Annotated walk-through: a two-helix minibinder against an arginine--tRNA ligase

The target is arginine--tRNA ligase from Lachnospiraceae, an enzyme that attaches arginine to its tRNA; the chain used here may be only one of its domains.

Target sequence: MVKKLLSDNVSYNLIKNIASYPEKIIEAAKRYEPSIISRYIINLSSAFNKFYHECNVMNAEVELRESRLILVDLTQKIIKDTMGLLGIECPEEM

Starting minibinder, 66 residues: SLAERWKALVDELVAAIEKLEDADDDDDEKKREALKEIAELFKELVKLIDRIRREFRRIMRRRRNQ

Predicted complex (target, then binder):
Amino acid sequence: MVKKLLSDNVSYNLIKNIASYPEKIIEAAKRYEPSIISRYIINLSSAFNKFYHECNVMNAEVELRESRLILVDLTQKIIKDTMGLLGIECPEEM
Amino acid sequence: SLAERWKALVDELVAAIEKLEDADDDDDEKKREALKEIAELFKELVKLIDRIRREFRRIMRRRRNQ
Repeated sequence: MVKKLLSDNVSYNLIKNIASYPEKIIEAAKRYEPSIISRYIINLSSAFNKFYHECNVMNAEVELRESRLILVDLTQKIIKDTMGLLGIECPEEM
Repeated sequence: SLAERWKALVDELVAAIEKLEDADDDDDEKKREALKEIAELFKELVKLIDRIRREFRRIMRRRRNQ
């Protein structure tokens, strides 16, 4: 029996962090606090690593594997783009 | 707002993934339709990433000019 995505603590935590993405980015800019972005990246990356290792993305059935790879791809795009914001727009020696 | 639109799309994405997971009774058509919906929602979310980045840059640019 396949569990729903939101009934799994690991998947739920990942989705929660994904959902808060624009709020964290915009808040960091408005408050001029790059630590909000760095903390978000750490929390999102931790949630992503747990999801990737515990949900057996590559061992799932074909259709489920494809959907999980899309979620993986989305998360990686968010992390990469957000790290870019820190490096380009928020220099280390601000 | 971008945040409200993002959350709505994430909610739709989760719902589409749950449709796929609930369709494990040899219904290949339903599974394929859910995957198509997931892919379309993914593309919309990726477009919003770029808009969020541009909004961040806009706000930060204003602060530098002050």

The site was formed mainly by target helices, with short loop stretches at Val2 to Lys4 and at Tyr32. Its surface was mixed. Leu5, Leu6, Ile15, Ile18, Ile25, Ile70, Leu74 and Leu85 offered greasy patches, Tyr21 and Pro22 a broader face, and Lys4, Lys30, Arg68, Lys77, Glu23 and Asp81 a scatter of charges. The binder met this surface with two helices, called helix 1 and helix 2 below.

Structures and rankings alike came from a computational model that scored predicted interfaces, not from experiments, so whether any of these designs really binds is unknown. Each mutant was compared with the best design so far, the template, and replaced it only if it ranked better.

1. The mutant Phe42Gln + Ile49Tyr ranked far worse than the template. Both positions lie on helix 2. Binder Phe42 had packed against target Ile70, Asp73, Leu74 and Lys77, whereas Gln42 only grazed Ile70 and Asp73. Tyr49 kept Ile49's packing on target Tyr21 and Asp81 and added a hydrogen bond to the backbone of Asp81. The likelier weakness is position 42, where a polar side chain replaced a large aromatic one, but the two mutations were not separated.

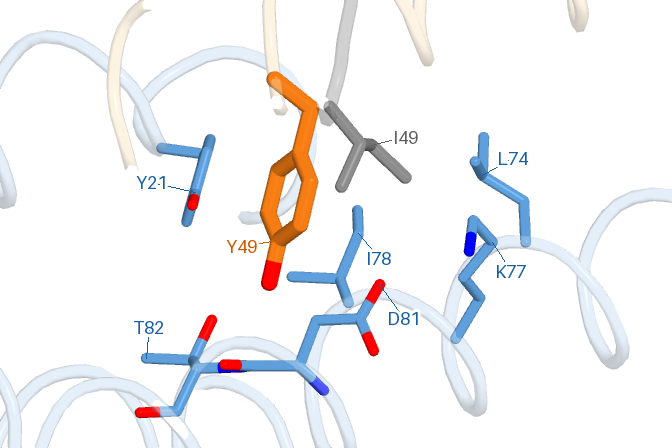
Close-up of Ile49Tyr with target Tyr21, Leu74, Lys77, Ile78, Asp81 and Thr82; the old side chain is gray, the new one orange and the target's residues blue. The close-ups each come from a single predicted structure, whose polar contacts are dashed; the text counts only contacts that most of the models share.

2. Glu21Gln + Phe56Arg was predicted to bind far worse than the template. On helix 1, binder Glu21 had hydrogen-bonded to the backbone of target Leu5 and packed on Leu64. On helix 2, binder Phe56 had sat among target Ile25, Ala29, Ile37, Leu85 and Glu89. The model was unsure how this mutant would dock, so its new contacts cannot be read. A charged arginine probably suits those mostly apolar neighbors poorly, though the mutation at 21 may also have contributed.

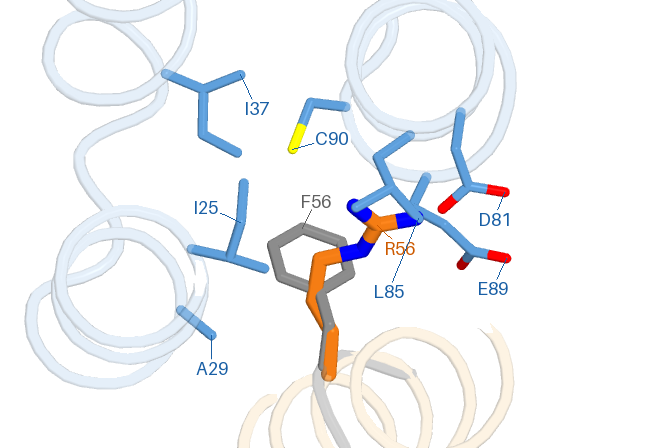
Close-up of Phe56Arg, laid onto the earlier design's pose, with target Ile25, Ala29, Ile37, Asp81, Leu85, Glu89 and Cys90.

3. Leu20Phe + Ile52Thr scored above the template, and both mutations were carried forward. On helix 1, Phe20 packed on target Ser67, where Leu20 had touched Glu63 and Leu64. On helix 2, the smaller, more polar Thr52 held the same three target residues as Ile52 had: Tyr21, Pro22 and Ile25. Elsewhere, binder Leu2 gained target Pro22 and binder Lys7 gained Ala19, while binder Ala3 and Val10 lost those same two partners. This trade does not show which mutation helped.

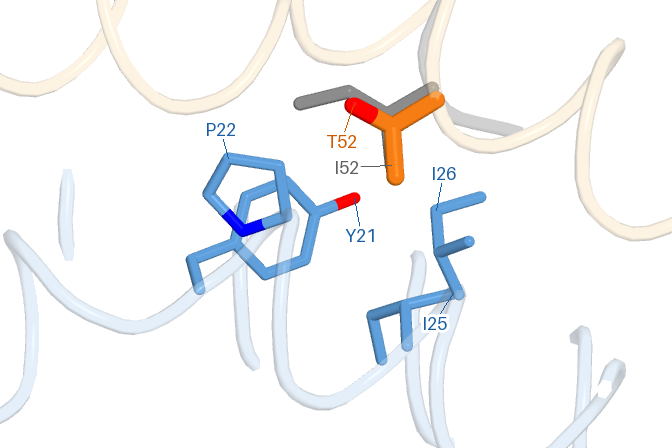
Close-up of Ile52Thr with target Tyr21, Pro22, Ile25 and Ile26.

4. Against the new template, Leu45Ile + Asn65His ranked far worse. Both positions are on helix 2. Ile45 still packed on target Leu74, just as Leu45 had, and position 65 had no lasting target contact before or after. Binder Lys7 lost its packing on target Ala19, while binder Trp6 gained a hydrogen bond to that residue's backbone. Such small shifts do not explain so large a drop.

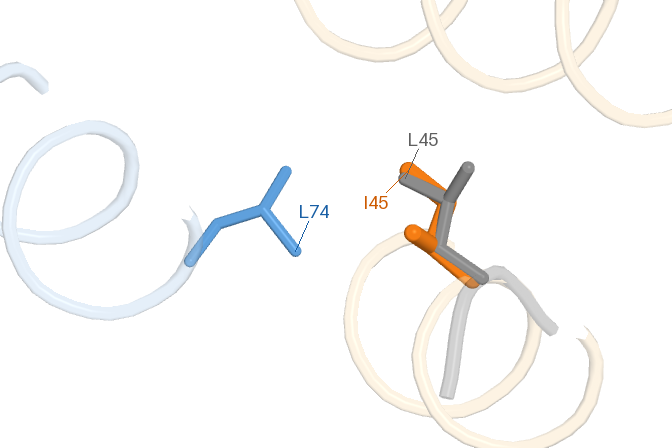
Close-up of Leu45Ile with target Leu74.

5. Trp6Gln + Val46Ser scored far below the template. Binder Trp6, on helix 1, had hydrogen-bonded to the backbone of target Ile18 and packed on Ile18, Ala19, Tyr21, Pro22 and Ile78. Binder Val46, on helix 2, had packed on target Lys77. No trustworthy arrangement was predicted for the mutant. Glutamine is smaller than tryptophan and not aromatic, so it probably could not cover the same surface, but the serine may have added to the loss.

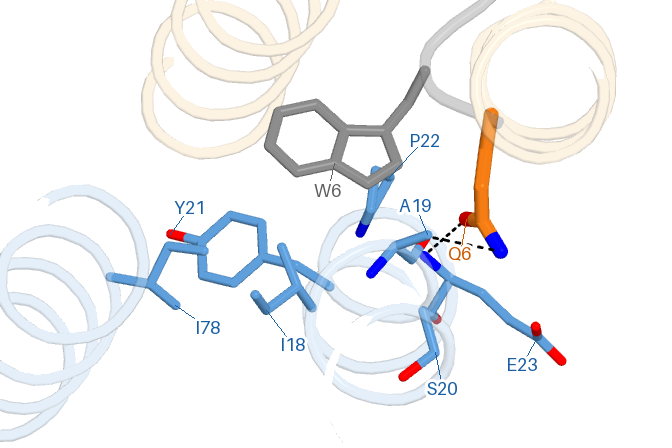
Close-up of Trp6Gln with target Ile18, Ala19, Ser20, Tyr21, Pro22, Glu23 and Ile78.

6. Val10Ile + Phe42Ile ranked worse than the template. On helix 1, Val10 had made only light contact with target Ile15, Ile18 and Ala19, and the larger Ile10 packed properly on Ile18 and Ala19. On helix 2, Ile42 gave up Phe42's packing on target Asp73 and Leu74 and merely brushed Ile70. The smaller side chain at 42 probably cost more than the one at 10 gained.

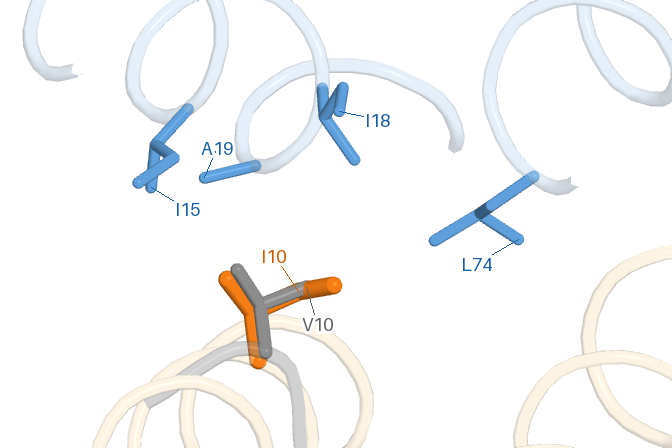
Close-up of Val10Ile with target Ile15, Ile18, Ala19 and Leu74.

7. Arg53Tyr + Arg63Tyr was predicted to bind far worse. Both arginines belong to helix 2. Arg53 had formed a salt bridge with target Asp81 and packed on Leu85; Arg63 had hydrogen-bonded to the backbone of target Lys30 and packed on Tyr32. The mutant's docking could not be predicted with confidence. Tyrosine carries no positive charge, so the salt bridge to Asp81 could not have survived, a plausible part of the loss.

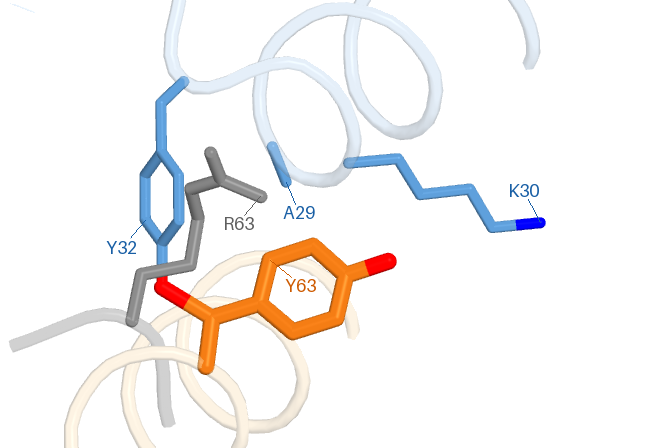
Close-up of Arg63Tyr with target Ala29, Lys30 and Tyr32.

8. Ile49Ala + Phe56Tyr ranked level with the template, which was kept. The small Ala49 only skimmed target Tyr21, Lys77 and Asp81, where Ile49 had packed on Tyr21 and Asp81. Tyr56 kept Phe56's packing on target Ile25, Ala29, Ile37 and Leu85, losing only Glu89. Tyrosine is aromatic like phenylalanine, which probably explains why it fitted. Binder Val14 and Ile17 also gained contact with target Leu5, which may have offset the loss at 49.

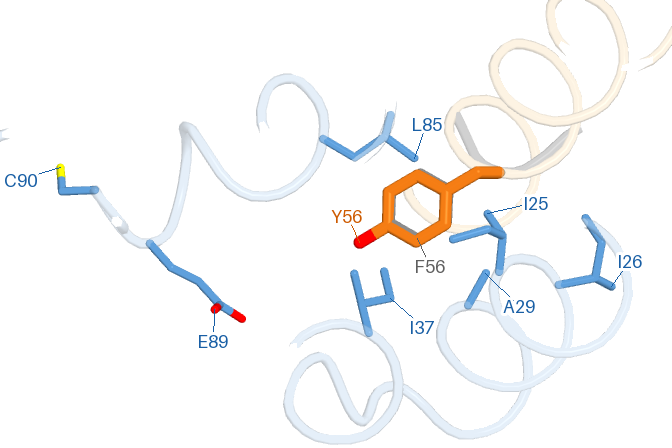
Close-up of Phe56Tyr with target Ile25, Ile26, Ala29, Ile37, Leu85, Glu89 and Cys90.

9. Glu21Arg + Arg53Phe scored far below the template. In the template, binder Glu21 packed on target Leu5, hydrogen-bonded to Ser67 and formed a salt bridge with Arg68, while binder Arg53 paired with target Asp81 and packed on Leu85. The mutant gave no dependable docked structure. Both salt bridges were necessarily lost, and Arg21 would bring positive charge toward the positive Arg68. Either change could have done the damage.

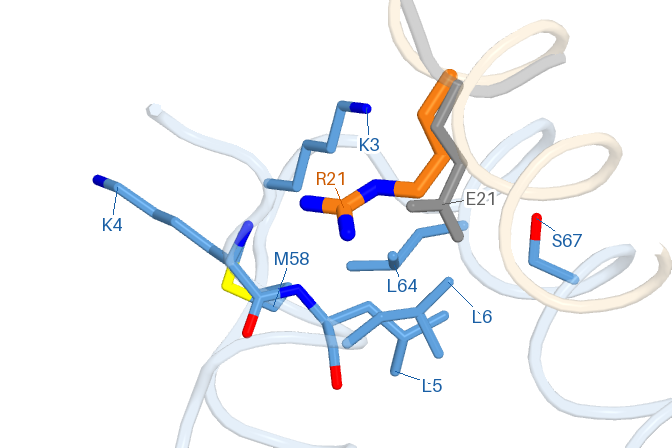
Close-up of Glu21Arg with target Lys3, Lys4, Leu5, Leu6, Leu64 and Ser67, among others.

10. Trp6Met + Phe42Ala ranked worse than the template. Met6 still packed on target Ile18, Ala19 and Pro22, but lost Tyr21, Ile78 and the hydrogen bond to the backbone of Ile18. Ala42 kept only a light touch on target Ile70. Nearby, binder Lys7 lost its salt bridge with target Glu23. Two large aromatic side chains had given way to smaller ones, which probably left target surface uncovered, but their shares cannot be divided.

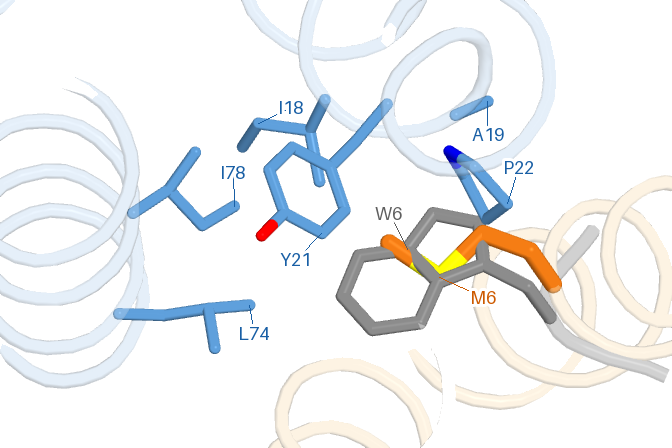
Close-up of Trp6Met with target Ile18, Ala19, Tyr21, Pro22, Leu74 and Ile78.

11. Asp22Ile + Thr52Phe was predicted to bind far worse than the template. At the end of helix 1, Ile22 packed on target Val2, which Asp22 had hardly met. On helix 2, Phe52 kept target Tyr21 and Pro22 but lost Ile25. Phenylalanine may simply be too large for position 52, although the swap at 22 also removed a negative charge from a lysine-rich neighborhood.

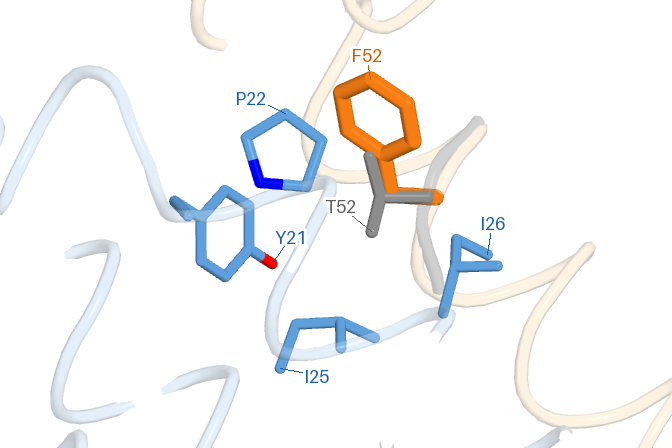
Close-up of Thr52Phe with target Tyr21, Pro22, Ile25 and Ile26.

12. Phe42Glu + Ile49Tyr ranked far worse. Glu42 hydrogen-bonded to target Ser67 and packed on Ser67 and Ile70, but gave up Asp73 and Leu74. Tyr49 broadened its packing to target Leu74, Lys77 and Ile78 and hydrogen-bonded to Asp81. Meanwhile binder Trp6 lost its hydrogen bond to target Ile18 and its packing on Ile78. A charged side chain was probably a poor replacement for the aromatic at 42, and the extra contacts at 49 did not rescue the pair.

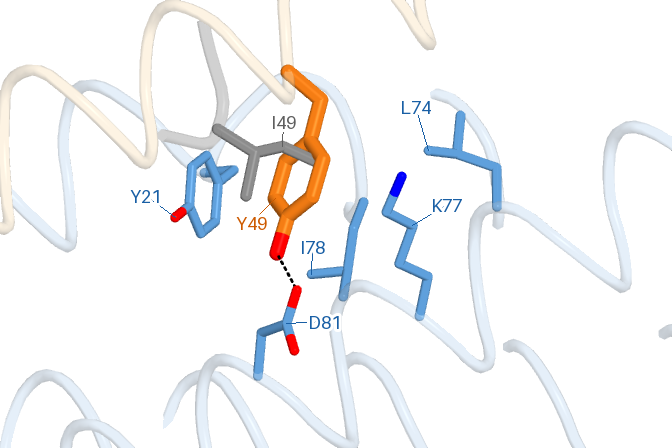
Close-up of Ile49Tyr with target Tyr21, Leu74, Lys77, Ile78 and Asp81.

13. Ile17Trp + Ile59Ser scored far below the template. On helix 1, binder Ile17 had packed on target Leu6, Ser67 and Leu71. On helix 2, binder Ile59 had packed on target Ile26, Ala29 and Lys30. The model could not settle on a binding arrangement for the mutant. Tryptophan is much bulkier than isoleucine, while serine is small and polar; either could plausibly have upset the packing.

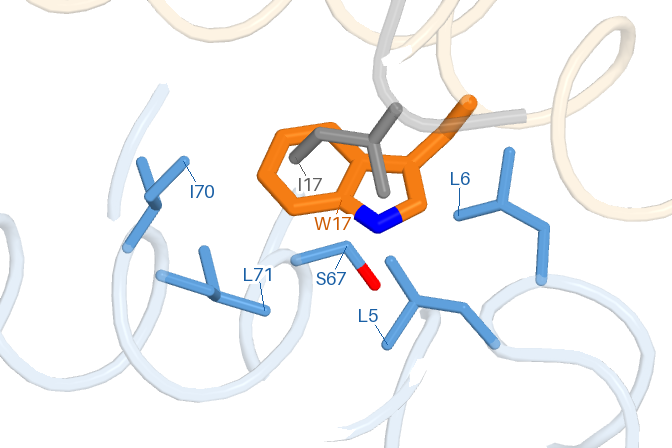
Close-up of Ile17Trp with target Leu5, Leu6, Ser67, Ile70 and Leu71.

14. Val10Ala + Phe42Ile was predicted to bind far worse than the template. No reliable contacts were available for it. One comparison is still useful: this mutant differed from the earlier Val10Ile + Phe42Ile only at position 10. With Ile42 in both, Ile10 ranked worse than the template and Ala10 far worse. A larger apolar side chain at 10 therefore appears preferable to alanine in that setting, probably because it reaches target Ile18 and Ala19 better.

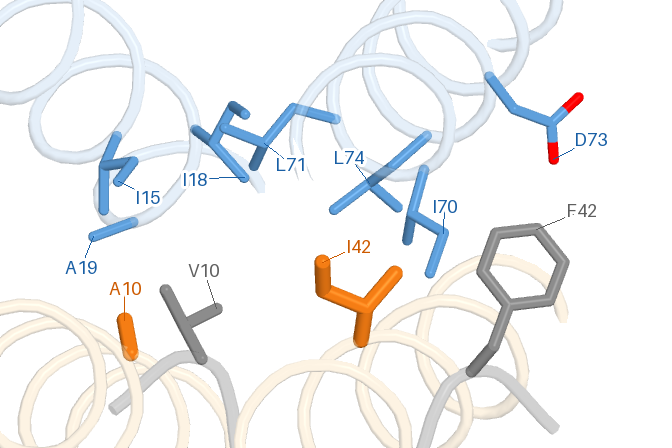
Close-up of Phe42Ile and Val10Ala with target Ile15, Ile18, Ala19, Ile70, Leu71, Asp73 and Leu74.

15. Trp6His + Arg63Pro ranked far worse. His6 preserved the hydrogen bond to the backbone of target Ile18 and the packing on Ala19, Tyr21 and Pro22, but not the packing on Ile18 and Ile78. Pro63 had no lasting target contact, so Arg63's hydrogen bond to the backbone of target Lys30 and its packing on Tyr32 were gone. A new salt bridge between binder Asp50 and target Lys77 did not compensate. Histidine's smaller size is one likely reason, but the proline's effect is mixed in.

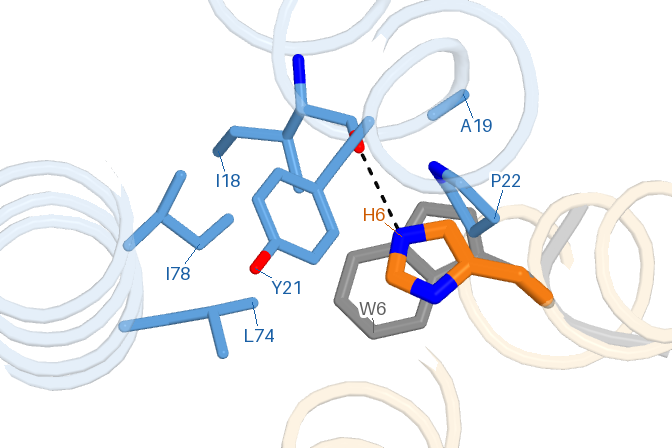
Close-up of Trp6His with target Ile18, Ala19, Tyr21, Pro22, Leu74 and Ile78.

16. Glu18His + Glu55Tyr scored far below the template. On helix 1, His18 packed on target Leu6, where Glu18 had only lightly touched Lys4 and Leu6. On helix 2, Tyr55 stayed on target Ile26, as Glu55 had been. Three contacts disappeared elsewhere: binder Leu2 with target Pro22, Lys7 with Ala19, and Ile59 with Lys30. These losses look too modest to explain the size of the drop.

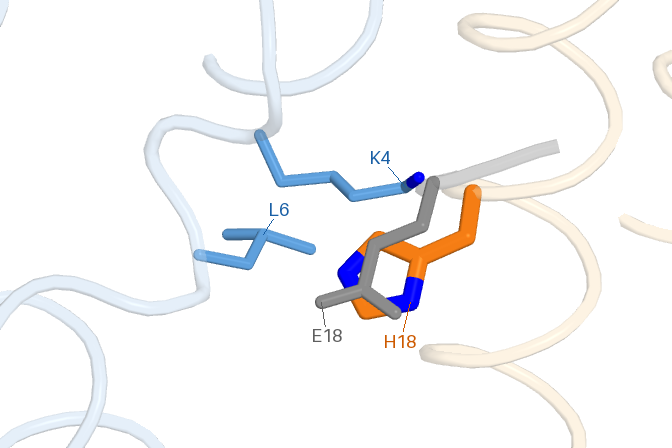
Close-up of Glu18His with target Lys4 and Leu6.

17. Lys7His + Met60Ile was predicted to bind about as well as the template, which stayed in place. On helix 1, His7 still packed on target Ala19, added a hydrogen bond to its backbone, and exchanged Lys7's salt bridge with target Glu23 for a hydrogen bond. On helix 2, Ile60 packed on the same target residues as Met60, Ala29 and Tyr32. Both replacements kept the essential partners, which fits the unchanged ranking.

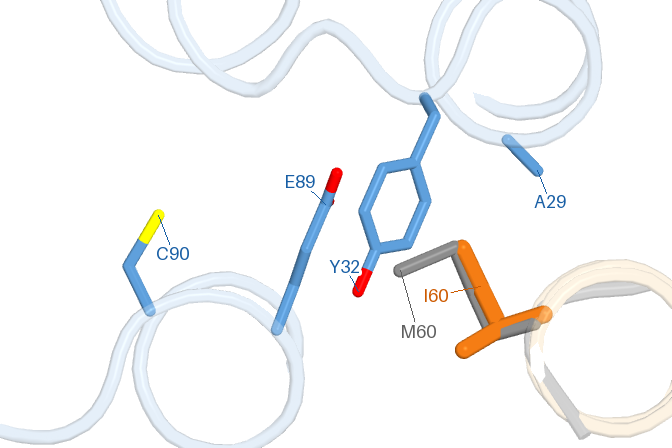
Close-up of Met60Ile with target Ala29, Tyr32, Glu89 and Cys90.

18. Lys31Arg + Thr52Ile made no real difference to the ranking. On helix 2, Arg31 formed salt bridges with target Glu61 and Glu63, where Lys31 had held no steady contact. Ile52, the residue found in the starting design, packed on target Tyr21, Pro22 and Ile25 exactly as Thr52 did. Threonine and isoleucine thus look nearly interchangeable here, unless the arginine masked a difference.

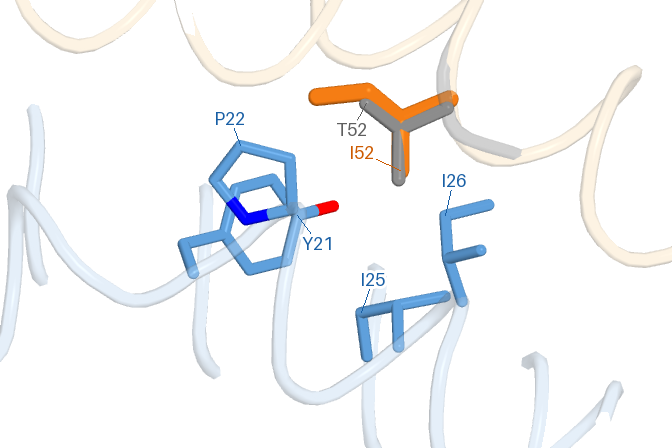
Close-up of Thr52Ile with target Tyr21, Pro22, Ile25 and Ile26.

19. Glu18Asp + Phe56Tyr ranked better than the template and replaced it. Asp18 packed on target Lys4 and hydrogen-bonded to the backbone of Leu5, where Glu18 had made only light contact. Tyr56 again kept target Ile25, Ala29, Ile37 and Leu85 without Glu89. Binder Val14 and Ile17 gained target Leu5, and binder Ile49 gained Ile78. Asp18's negative charge suits the positive Lys4, a likely contribution, but no mutant tested it without Tyr56.

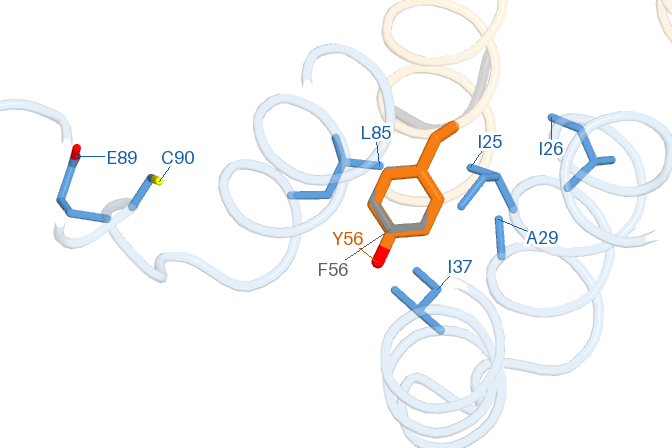
Close-up of Phe56Tyr with target Ile25, Ile26, Ala29, Ile37, Leu85, Glu89 and Cys90.

The last template was the best design overall. It carried Glu18Asp, Leu20Phe, Ile52Thr and Phe56Tyr, and was predicted to bind far better than the starting design.

Final design: SLAERWKALVDELVAAIDKFEDADDDDDEKKREALKEIAELFKELVKLIDRTRREYRRIMRRRRNQ

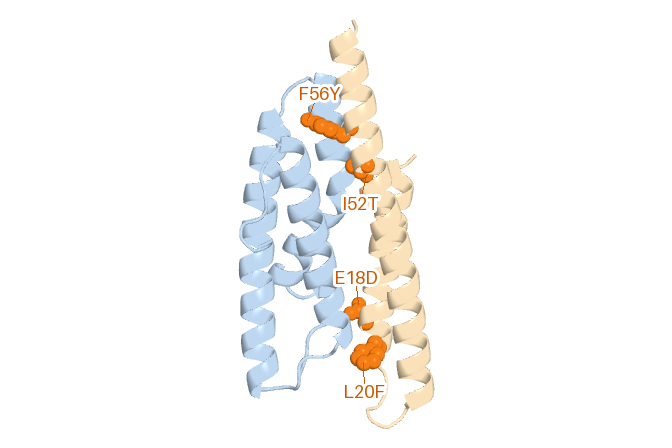
The whole final complex, with the target in pale blue, the binder in pale orange, and the side chains that differ from the start as orange spheres.

What this target wants from a binder, as far as the predictions show, is an apolar two-helix face edged with well-placed charges. The predictions favor large aromatics at binder positions 6 and 42. Trp6 covered target Ile18 to Pro22 and Ile78, and every mutant with Gln, Met or His there ranked lower. Phe42 covered target Ile70, Asp73 and Leu74, and Gln, Glu, Ile and Ala all appeared in lower-ranked mutants. Position 56 favors an aromatic too: tyrosine did well beside target Ile25, Ala29, Ile37 and Leu85, while arginine appeared in a mutant that did far worse. Because mutations came in pairs, these are consistent patterns, not isolated effects.

Around these anchors, position 10 seems to prefer a branched apolar residue to alanine, and position 52 accepts threonine or isoleucine but perhaps not phenylalanine. Apolar Ile17 and Ile59 are sensible to keep. Position 49 is less clear, since alanine was tolerated alongside Tyr56, whereas tyrosine was tried only with a disrupted position 42.

For charge, the predictions favor acids at binder 18 and 21, facing target Lys4 and Arg68, and arginines at 53 and 63, reaching target Asp81 and the backbone of Lys30. Position 7 can be lysine or histidine beside target Glu23. The changes best avoided are polar or shrunken side chains at the aromatic anchors, and the loss or reversal of charge where a salt bridge already exists. The poor showing of Leu45Ile + Asn65His is a useful caution: preserved contacts alone do not guarantee a good predicted ranking.